The target is a DUF7344 domain-containing protein from Haladaptatus.

Target sequence: MARDTEDTLYDILLDPSLDDDVYRALASRRRRYAVYALMEWDRVSMDELADVLTGWLYASEYRMATPDDRNRLITELRHEHVHMLRKAGLAGYDSSGDGLVLPELAYPVARLLRWARRNEYPN

Starting nanobody, numbered sequentially like the target: QVQLVESGGGLVQVGGSLRLSCVVSGSGVSIRDIGWYRQAPGKRREMVADIINGSYTEYAGSVKGRFTISRDNAKKTSYLQMNNVKPEDTGVYYCRLGPFTGYWGQGTQVTVSS

Predicted structure:
Amino acid sequence: MARDTEDTLYDILLDPSLDDDVYRALASRRRRYAVYALMEWDRVSMDELADVLTGWLYASEYRMATPDDRNRLITELRHEHVHMLRKAGLAGYDSSGDGLVLPELAYPVARLLRWARRNEYPN
Amino acid sequence: QVQLVESGGGLVQVGGSLRLSCVVSGSGVSIRDIGWYRQAPGKRREMVADIINGSYTEYAGSVKGRFTISRDNAKKTSYLQMNNVKPEDTGVYYCRLGPFTGYWGQGTQVTVSS
Repeated sequence: MARDTEDTLYDILLDPSLDDDVYRALASRRRRYAVYALMEWDRVSMDELADVLTGWLYASEYRMATPDDRNRLITELRHEHVHMLRKAGLAGYDSSGDGLVLPELAYPVARLLRWARRNEYPN
Repeated sequence: QVQLVESGGGLVQVGGSLRLSCVVSGSGVSIRDIGWYRQAPGKRREMVADIINGSYTEYAGSVKGRFTISRDNAKKTSYLQMNNVKPEDTGVYYCRLGPFTGYWGQGTQVTVSS
């Protein structure tokens, strides 16, 4: 599908497909980084997601993540973040049930995520 | 390690057509967010065409209606079909992969002659 580049950011942010679940899910840096990881690879396991996020989050704090840091993140991902992302339509499981994938997104949601990514460290 | 290799550049006459290719290598990497940029000598690199989340396309106003971006996910390849080219389309064309990490190819030269 082709879209004209004339759409403004204002029109995107007011689109009804950016519902409360999407905004709530994206209110957490960890959840935004999780979505960015799903945008970079066709599929990631929970362990791979934790590894990527551990690297990205702790780099900004100028310290090495510990095994305990990673284990806490996996627990948060399993019990909170993935659930919230799935409710918002920002994550799903692959057919095996073991991998996480990015679902098909409405255009305004896809544009918001691209825009948020451009403006966030650690890019 | 992710690598992007552009090809298909060259000399093309005003009003002609050219198809650029960008082959992406790298295990498991997604090409749902891949785009084409160009740079003329002495100018800043500018976006030409972009695929967002595998389904949506955006174009610079100067190329809209003349250029078409596409991708073949099985081949991990993006294409830029350039039709009705103009002298101002001259420049080095780069593909860029990924919304977050951002990988670039080395570029392919396109020269439009009258």

All structures and changes in binding described here are computed from predicted interfaces, not measured.

## Design 1: Ser30Ile/Glu58Met

Ser30 in CDR1 forms a backbone hydrogen bond with target Glu40 and rests against target Trp41. Glu58 in CDR2 contacts target Thr5, hydrogen-bonds to Tyr107 and forms a salt bridge with Arg111. Making both hydrophobic scores far below the starting design, our first baseline, and yields no reliable pose. Methionine cannot keep the salt bridge, but either mutation could be responsible.

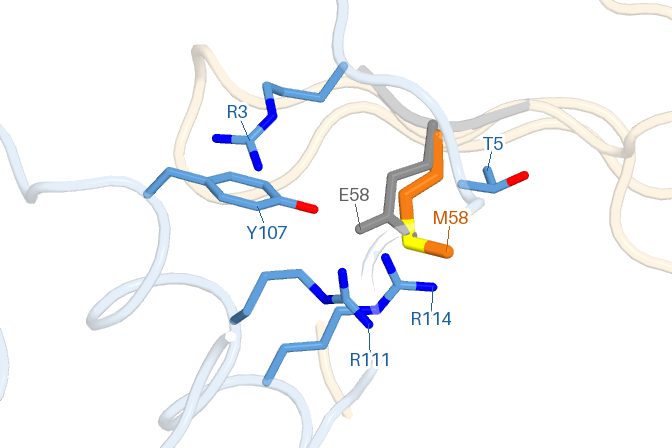
Glu58Met overlaid on the earlier pose near target Tyr107 and Arg111, with the old side chain gray, the new one orange and target residues blue. Throughout, dashed lines are the polar contacts of just the one model drawn; only those that persist from model to model count as bonds in the text.

## Design 2: Ser30Val/Asp33Glu

Ser30, beside target Glu40 and Trp41, changes along with Asp33, a CDR1 residue that grazes target Met39. The design is expected to be a weaker binder, and its placement is uncertain. A branched valine may crowd the backbone pairing, though the longer acid could also be at fault.

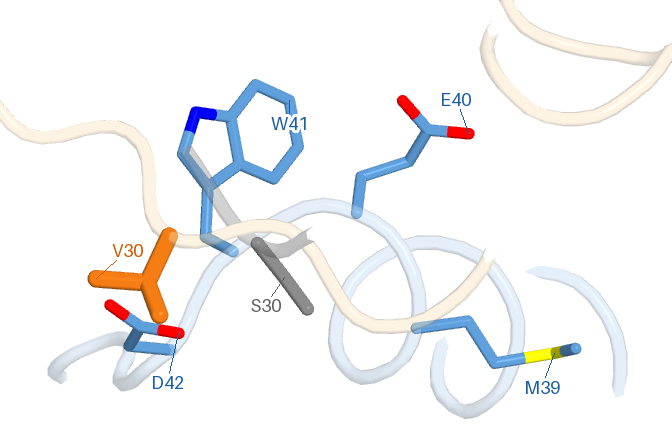
Ser30Val overlaid on the earlier pose, with target Met39, Glu40, Trp41 and Asp42.

## Design 3: Pro99Leu

Pro99 in CDR3 lies against target Met39 and Arg117, and its backbone hydrogen-bonds to that arginine. The leucine variant scores above the baseline and replaces it. Leu99 keeps the Arg117 contacts and trades Met39 for Glu40, while binder Arg96 approaches the like-charged target Arg118. Leucine's reach and freer backbone probably help the loop settle.

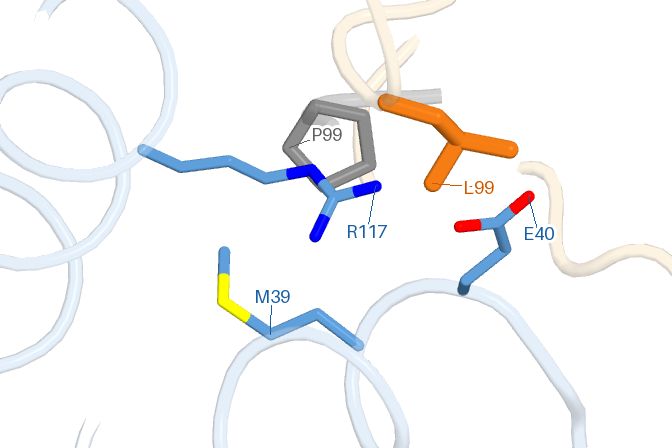
Pro99Leu with target Met39, Glu40 and Arg117.

## Design 4: Glu58Asp

Glu58 bonds to target Tyr107 and Arg111, and aspartate offers the same charge on a side chain one carbon shorter. The result scores below the baseline. Asp58 only brushes Arg111, apparently too short to make either bond. A new hydrogen bond from the Leu99 backbone to target Glu40 does not compensate.

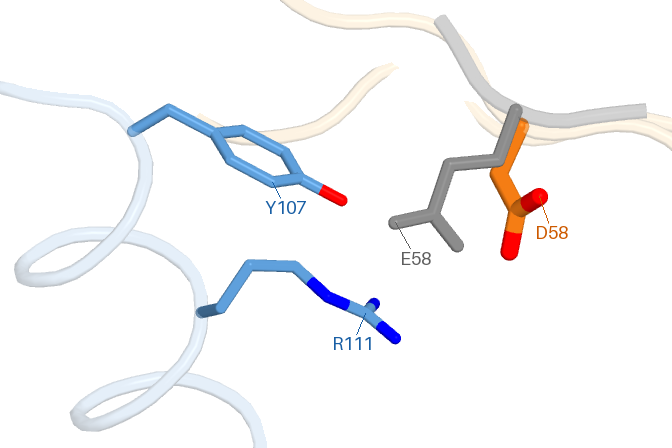
Glu58Asp with target Tyr107 and Arg111.

## Design 5: Val29Met

Val29 in CDR1 makes only glancing contact with target Glu40, Trp41 and Asp42. With methionine here, the nanobody is expected to bind more weakly. Met29 packs against Trp41, but binder Asn53 loses contact with target Ala110. The longer side chain may gain its contact by shifting the neighboring loop.

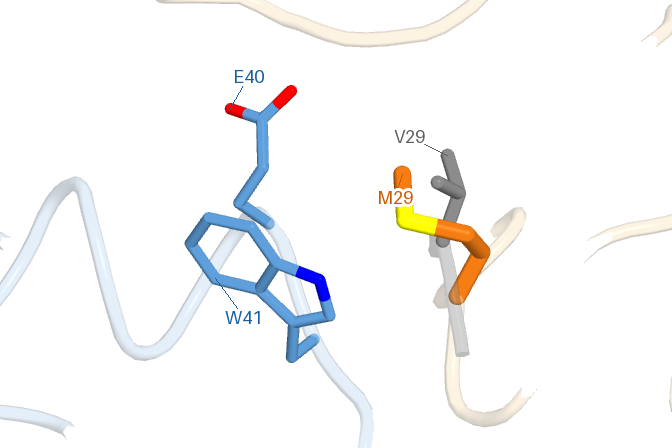
Val29Met with target Glu40 and Trp41.

## Design 6: Ser30Asp

This time Ser30, which pairs with the target's Glu40 backbone and touches Trp41, changes alone. The design scores far below the baseline, with no dependable pose. The site probably suits a small side chain, and an acid would also face repulsion from target Glu40 and Asp42.

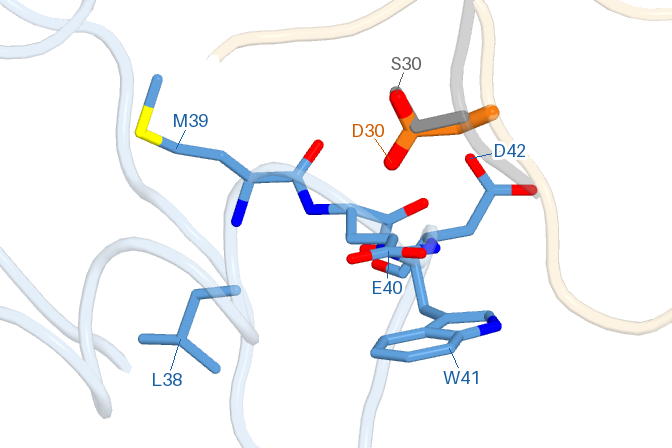
Ser30Asp overlaid on the earlier pose, with target Leu38 through Asp42.

## Design 7: Tyr56Arg/Leu99Tyr

Tyr56 in CDR2 hydrogen-bonds to the target backbone at Leu105 and Tyr107 and packs against Ala106, Tyr107 and Ala110. Leu99 sits against target Glu40 and Arg117. Replacing both gives what is expected to be a much weaker binder, which the model cannot place with confidence. Arginine gives up a ring and brings positive charge toward an arginine-rich helix, while tyrosine may be too bulky at 99; the two effects cannot be separated.

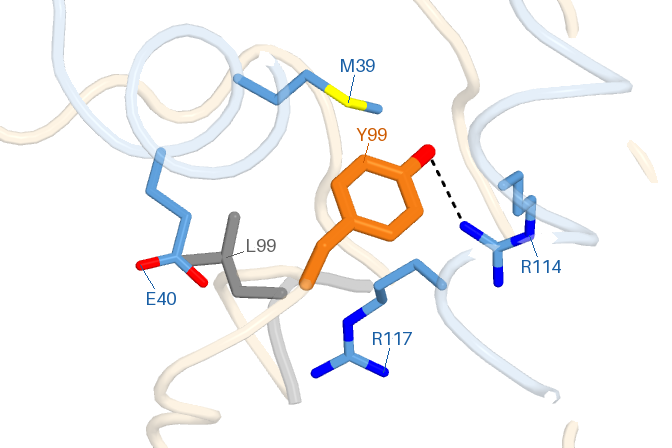
Leu99Tyr with target Met39, Glu40, Arg114 and Arg117.

## Design 8: Tyr56Phe

Tyr56 combines ring packing with hydrogen bonds to the target backbone, and phenylalanine removes only its hydroxyl. This design scores below the baseline. Phe56 still packs against target Ala106, Tyr107 and Ala110, but the bonds to Leu105 and Tyr107 disappear, suggesting that the hydroxyl helps anchor CDR2 in this setting.

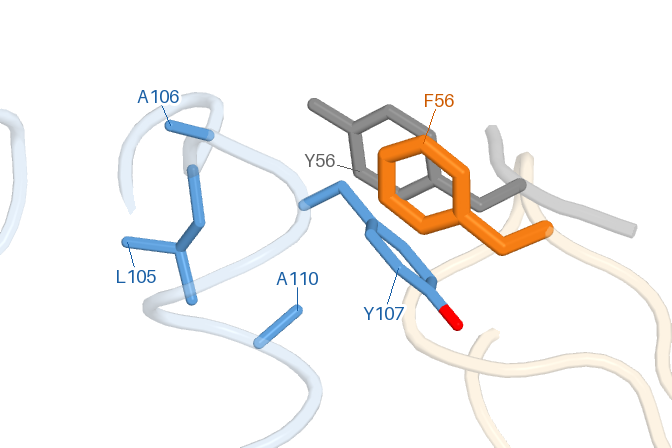
Tyr56Phe with target Leu105, Ala106, Tyr107 and Ala110.

## Design 9: Glu58Asp/Gly98Asp

Glu58 holds target Tyr107 and Arg111, whereas Gly98 in CDR3 hardly reaches target Arg117 and Arg118. The double mutant scores far above the baseline, and both mutations are carried forward.

Asp98 forms salt bridges with target Arg114, Arg117 and Arg118, while Asp58 merely skims the target's N-terminal residues. Elsewhere, binder Arg32 gains a salt bridge with target Asp42, and Ile52 and Tyr56 leave target Ala110. Because Glu58Asp alone scored below the same baseline, the gain points to Gly98Asp, which puts a negative charge amid clustered positive ones.

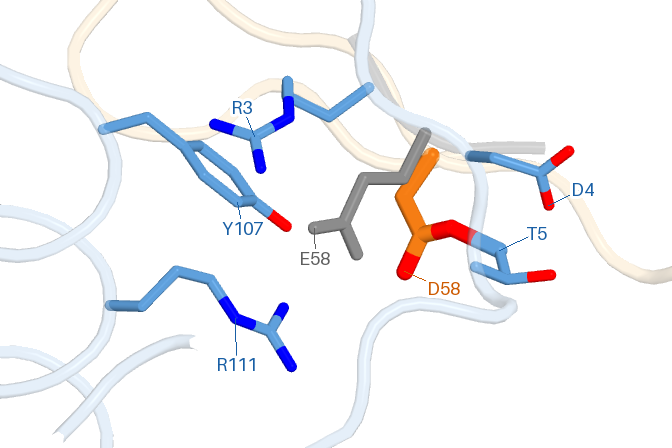
Glu58Asp with target Arg3, Asp4, Thr5, Tyr107 and Arg111.

## Design 10: Ile52Met

Ile52 in CDR2 packs against target Arg111 and Arg114. The methionine variant is expected to be a far weaker binder. Met52 adds contacts with target Tyr107 and Ala110, while binder Arg32 loses a hydrogen bond to the target's Met39 backbone. These changes do not readily explain so large a drop.

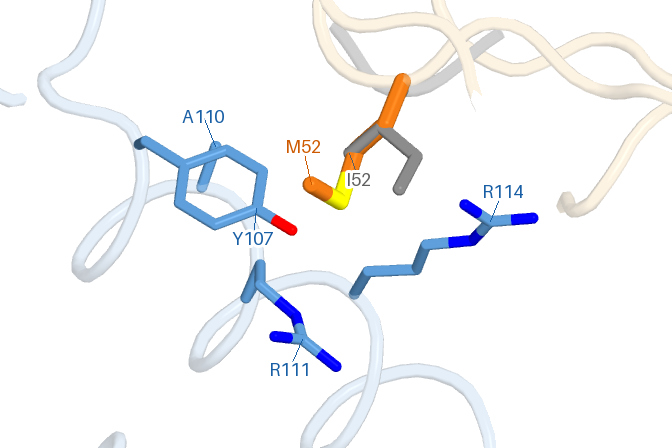
Ile52Met with target Tyr107, Ala110, Arg111 and Arg114.

## Design 11: Ser30Asn/Asp58Gly

Ser30 contacts target Glu40 and Trp41; Asp58 lightly touches target Arg3, Asp4 and Thr5. Changing both scores well below the baseline. Asn30 preserves the backbone bond but loses Trp41, and Gly58 contributes little. Binder Asp33 gains a salt bridge with target Arg117, while Thr101 loses its bond to target Glu40. Position 30 may again resist a larger residue, although glycine could also loosen CDR2.

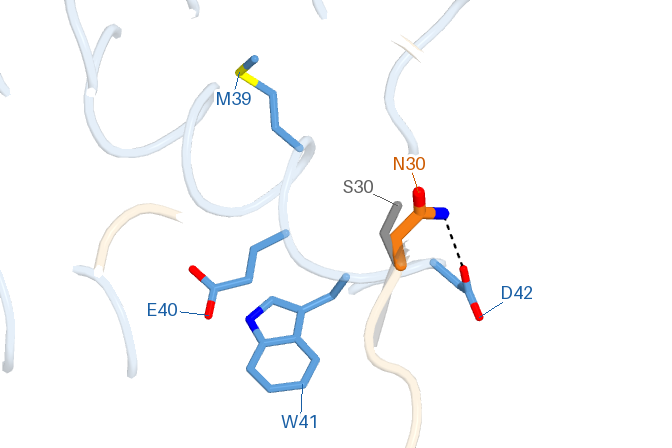
Ser30Asn with target Met39, Glu40, Trp41 and Asp42.

## Design 12: Tyr56Trp/Thr57Phe

Tyr56 bonds to the target backbone at Leu105 and Tyr107 and packs against Ala106 and Tyr107. Its neighbor Thr57 grazes target Ala2 and Arg3. The design scores about level with the baseline, which stays. Trp56 loses the hydrogen bonds and packs against target Met1 and Tyr107, while Phe57 just reaches Asp4. The larger rings may offset the missing hydroxyl.

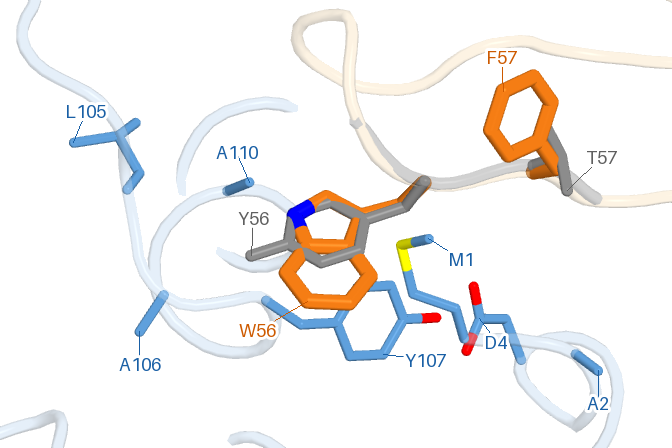
Tyr56Trp/Thr57Phe with target Met1, Ala2, Asp4, Leu105, Ala106, Tyr107 and Ala110.

## Design 13: Asp33Lys/Phe100Leu

In the current baseline, Asp33 forms a salt bridge with target Arg114, and Phe100 in CDR3 nestles among target Tyr33, Tyr36, Trp56, Arg117 and Tyr121. A much weaker binder is expected from this pair, and no convincing pose emerges. Lysine would turn attraction into repulsion, and leucine would fill less of the aromatic pocket. Either could account for the loss.

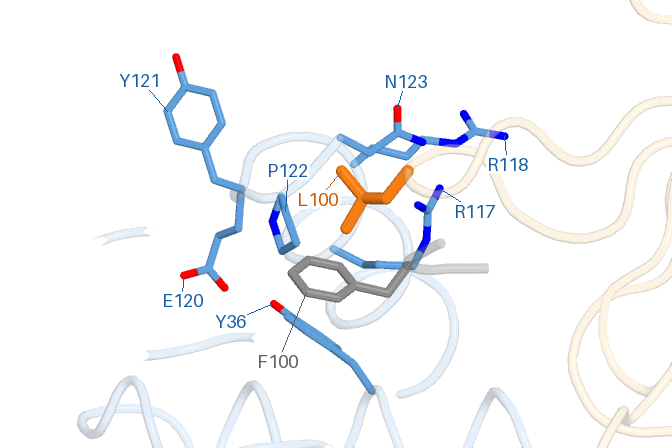
Phe100Leu overlaid on the earlier pose, near target Tyr36, Arg117 and Tyr121.

## Design 14: Asn53Leu/Leu99Asn

Asn53 in CDR2 touches target Leu105, while Leu99 packs against target Glu40 and bonds through its backbone to Arg117. Exchanging their side chains scores far below the baseline. Leu53 contacts target Met39 and Ala110 instead, and Asn99 hydrogen-bonds to Glu40 but loses the Arg117 bond. Both loops appear to sit differently, so neither mutation can be singled out.

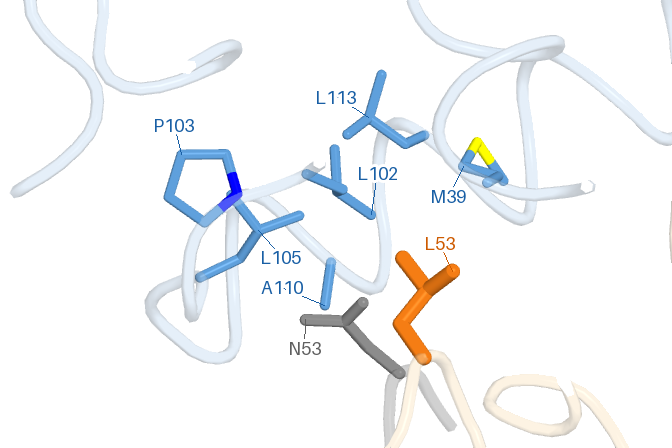
Asn53Leu near target Met39, Leu102, Leu105 and Ala110.

## Design 15: Ser55Ile/Tyr59Leu

Of these two CDR2 residues, Ser55 brushes target Ala2 and Glu104, and Tyr59 has no lasting target contact. Predicted binding is essentially unchanged, and the baseline stands. Ile55 packs against Glu104, Leu59 stays clear, and binder Asn53, Tyr56 and Thr101 each add a contact. Both mutated sites probably lie too near the edge to matter much.

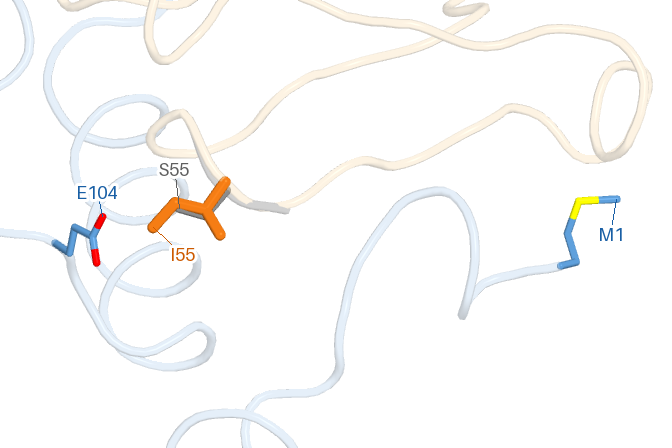
Ser55Ile with target Met1 and Glu104.

## Design 16: Ile52Phe/Leu99Pro

Ile52 rests against target Arg111 and Arg114, and Leu99 against target Glu40 and Arg117. Pairing phenylalanine with the original proline scores far below the baseline. Phe52 extends to target Tyr107 and Ala110, but Pro99 packs only against Arg118. Binder Asp50 and Asp58 gain salt bridges, while Arg32 loses its bonds to target Met39 and Asp42. The nanobody seems to shift, and earlier designs give reason to suspect both mutations.

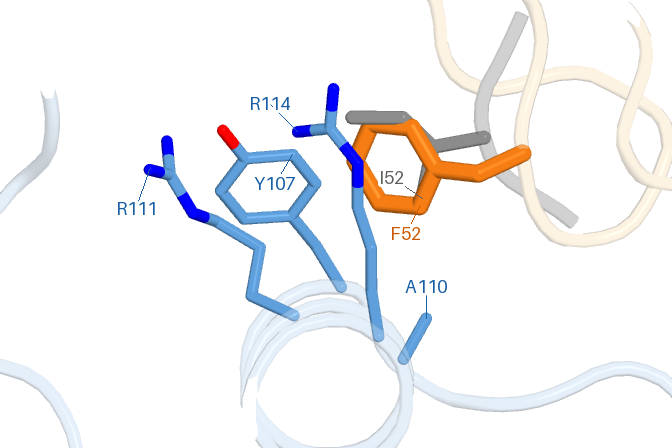
Ile52Phe with target Tyr107, Ala110, Arg111 and Arg114.

## Design 17: Ser55Thr

Ser55 has only marginal contact with target Ala2 and Glu104. Threonine scores about the same and is not kept. It too only grazes Glu104, so its extra methyl group presumably finds little to pack against.

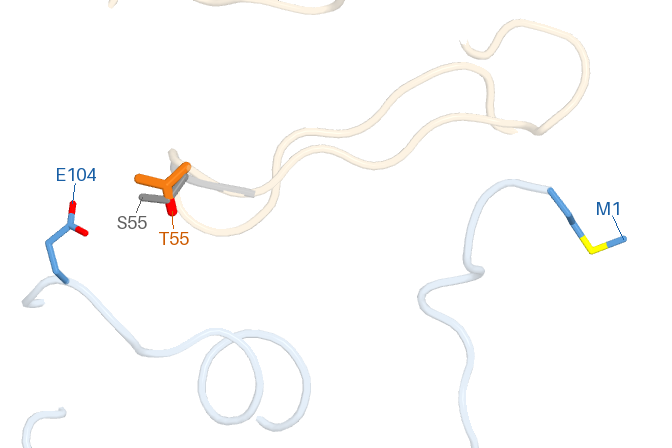
Ser55Thr with target Met1 and Glu104.

## Design 18: Ile52Met/Thr101Tyr

Ile52 contacts target Arg111 and Arg114, and Thr101 in CDR3 hydrogen-bonds to target Glu40. The combination is expected to be a stronger binder and becomes the baseline.

Met52 again adds target Tyr107 and Ala110. Tyr101 hydrogen-bonds to target Trp56 and packs against both Trp56 and Tyr121. Binder Arg96 and Leu99 gain bonds to target Asn123, and Tyr56 regains target Ala110. Since Ile52Met alone scored far below the same baseline, Thr101Tyr makes the difference, probably by engaging the target's aromatic patch. Whether methionine helps in its company is untested.

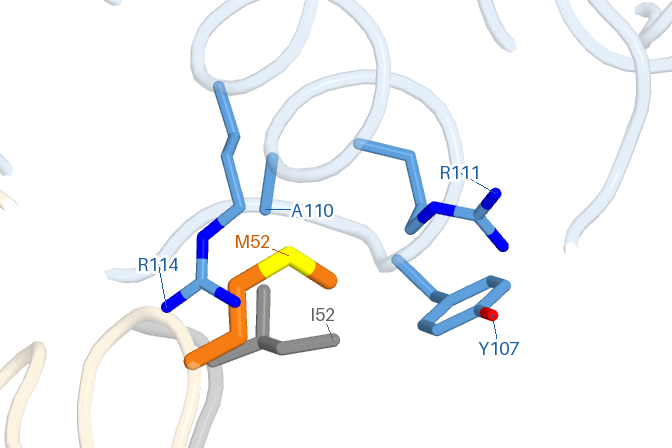
Ile52Met with target Tyr107, Ala110, Arg111 and Arg114.

## The resulting nanobody

Design 18 is the best overall. It carries Ile52Met/Glu58Asp/Gly98Asp/Pro99Leu/Thr101Tyr, scores far above the starting design and has a confidently predicted interface.

Final sequence: QVQLVESGGGLVQVGGSLRLSCVVSGSGVSIRDIGWYRQAPGKRREMVADIMNGSYTDYAGSVKGRFTISRDNAKKTSYLQMNNVKPEDTGVYYCRLDLFYGYWGQGTQVTVSS

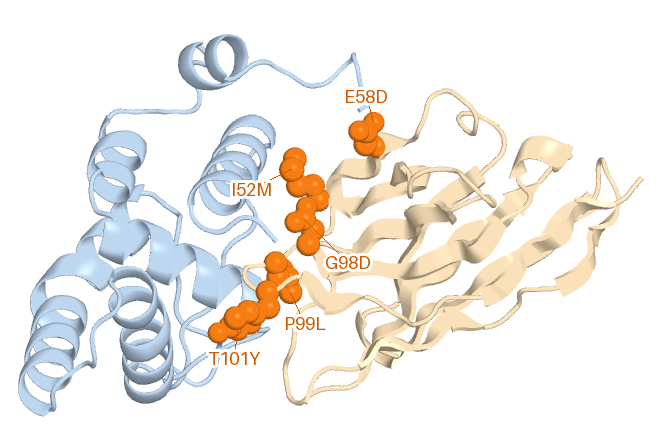
The whole final complex, with the target pale blue, the binder pale orange and side chains that differ from the start shown as orange spheres.

## What this target wants from a binder

The predictions favor acids facing the target's arginine-rich helix. Binder Asp98 engages Arg114, Arg117 and Arg118, with Asp33 and Asp50 also pairing with Arg114. Beside these, CDR3 appears to need leucine at 99 and aromatic rings at 100 and 101, which meet the target patch around Trp56 and Tyr121.

In CDR1, the favored arrangement keeps a small serine at 30, pairing with the backbone of target Glu40, while Arg32 binds the nearby backbone and target Asp42. In CDR2, it keeps a hydrophobic residue at 52 and an aromatic one at 56, where tyrosine outscores phenylalanine. Glutamate beats aspartate at 58 when tested alone, though the best design manages without it. Positions 55 and 59 seem tolerant.

The predictions argue against larger or acidic residues at binder position 30, methionine at 29, and enlarging 52 on its own. Positive charges at 33 or 56 also look risky, although they were tested only in pairs. Extra contacts are not enough: several designs gain them and still score lower.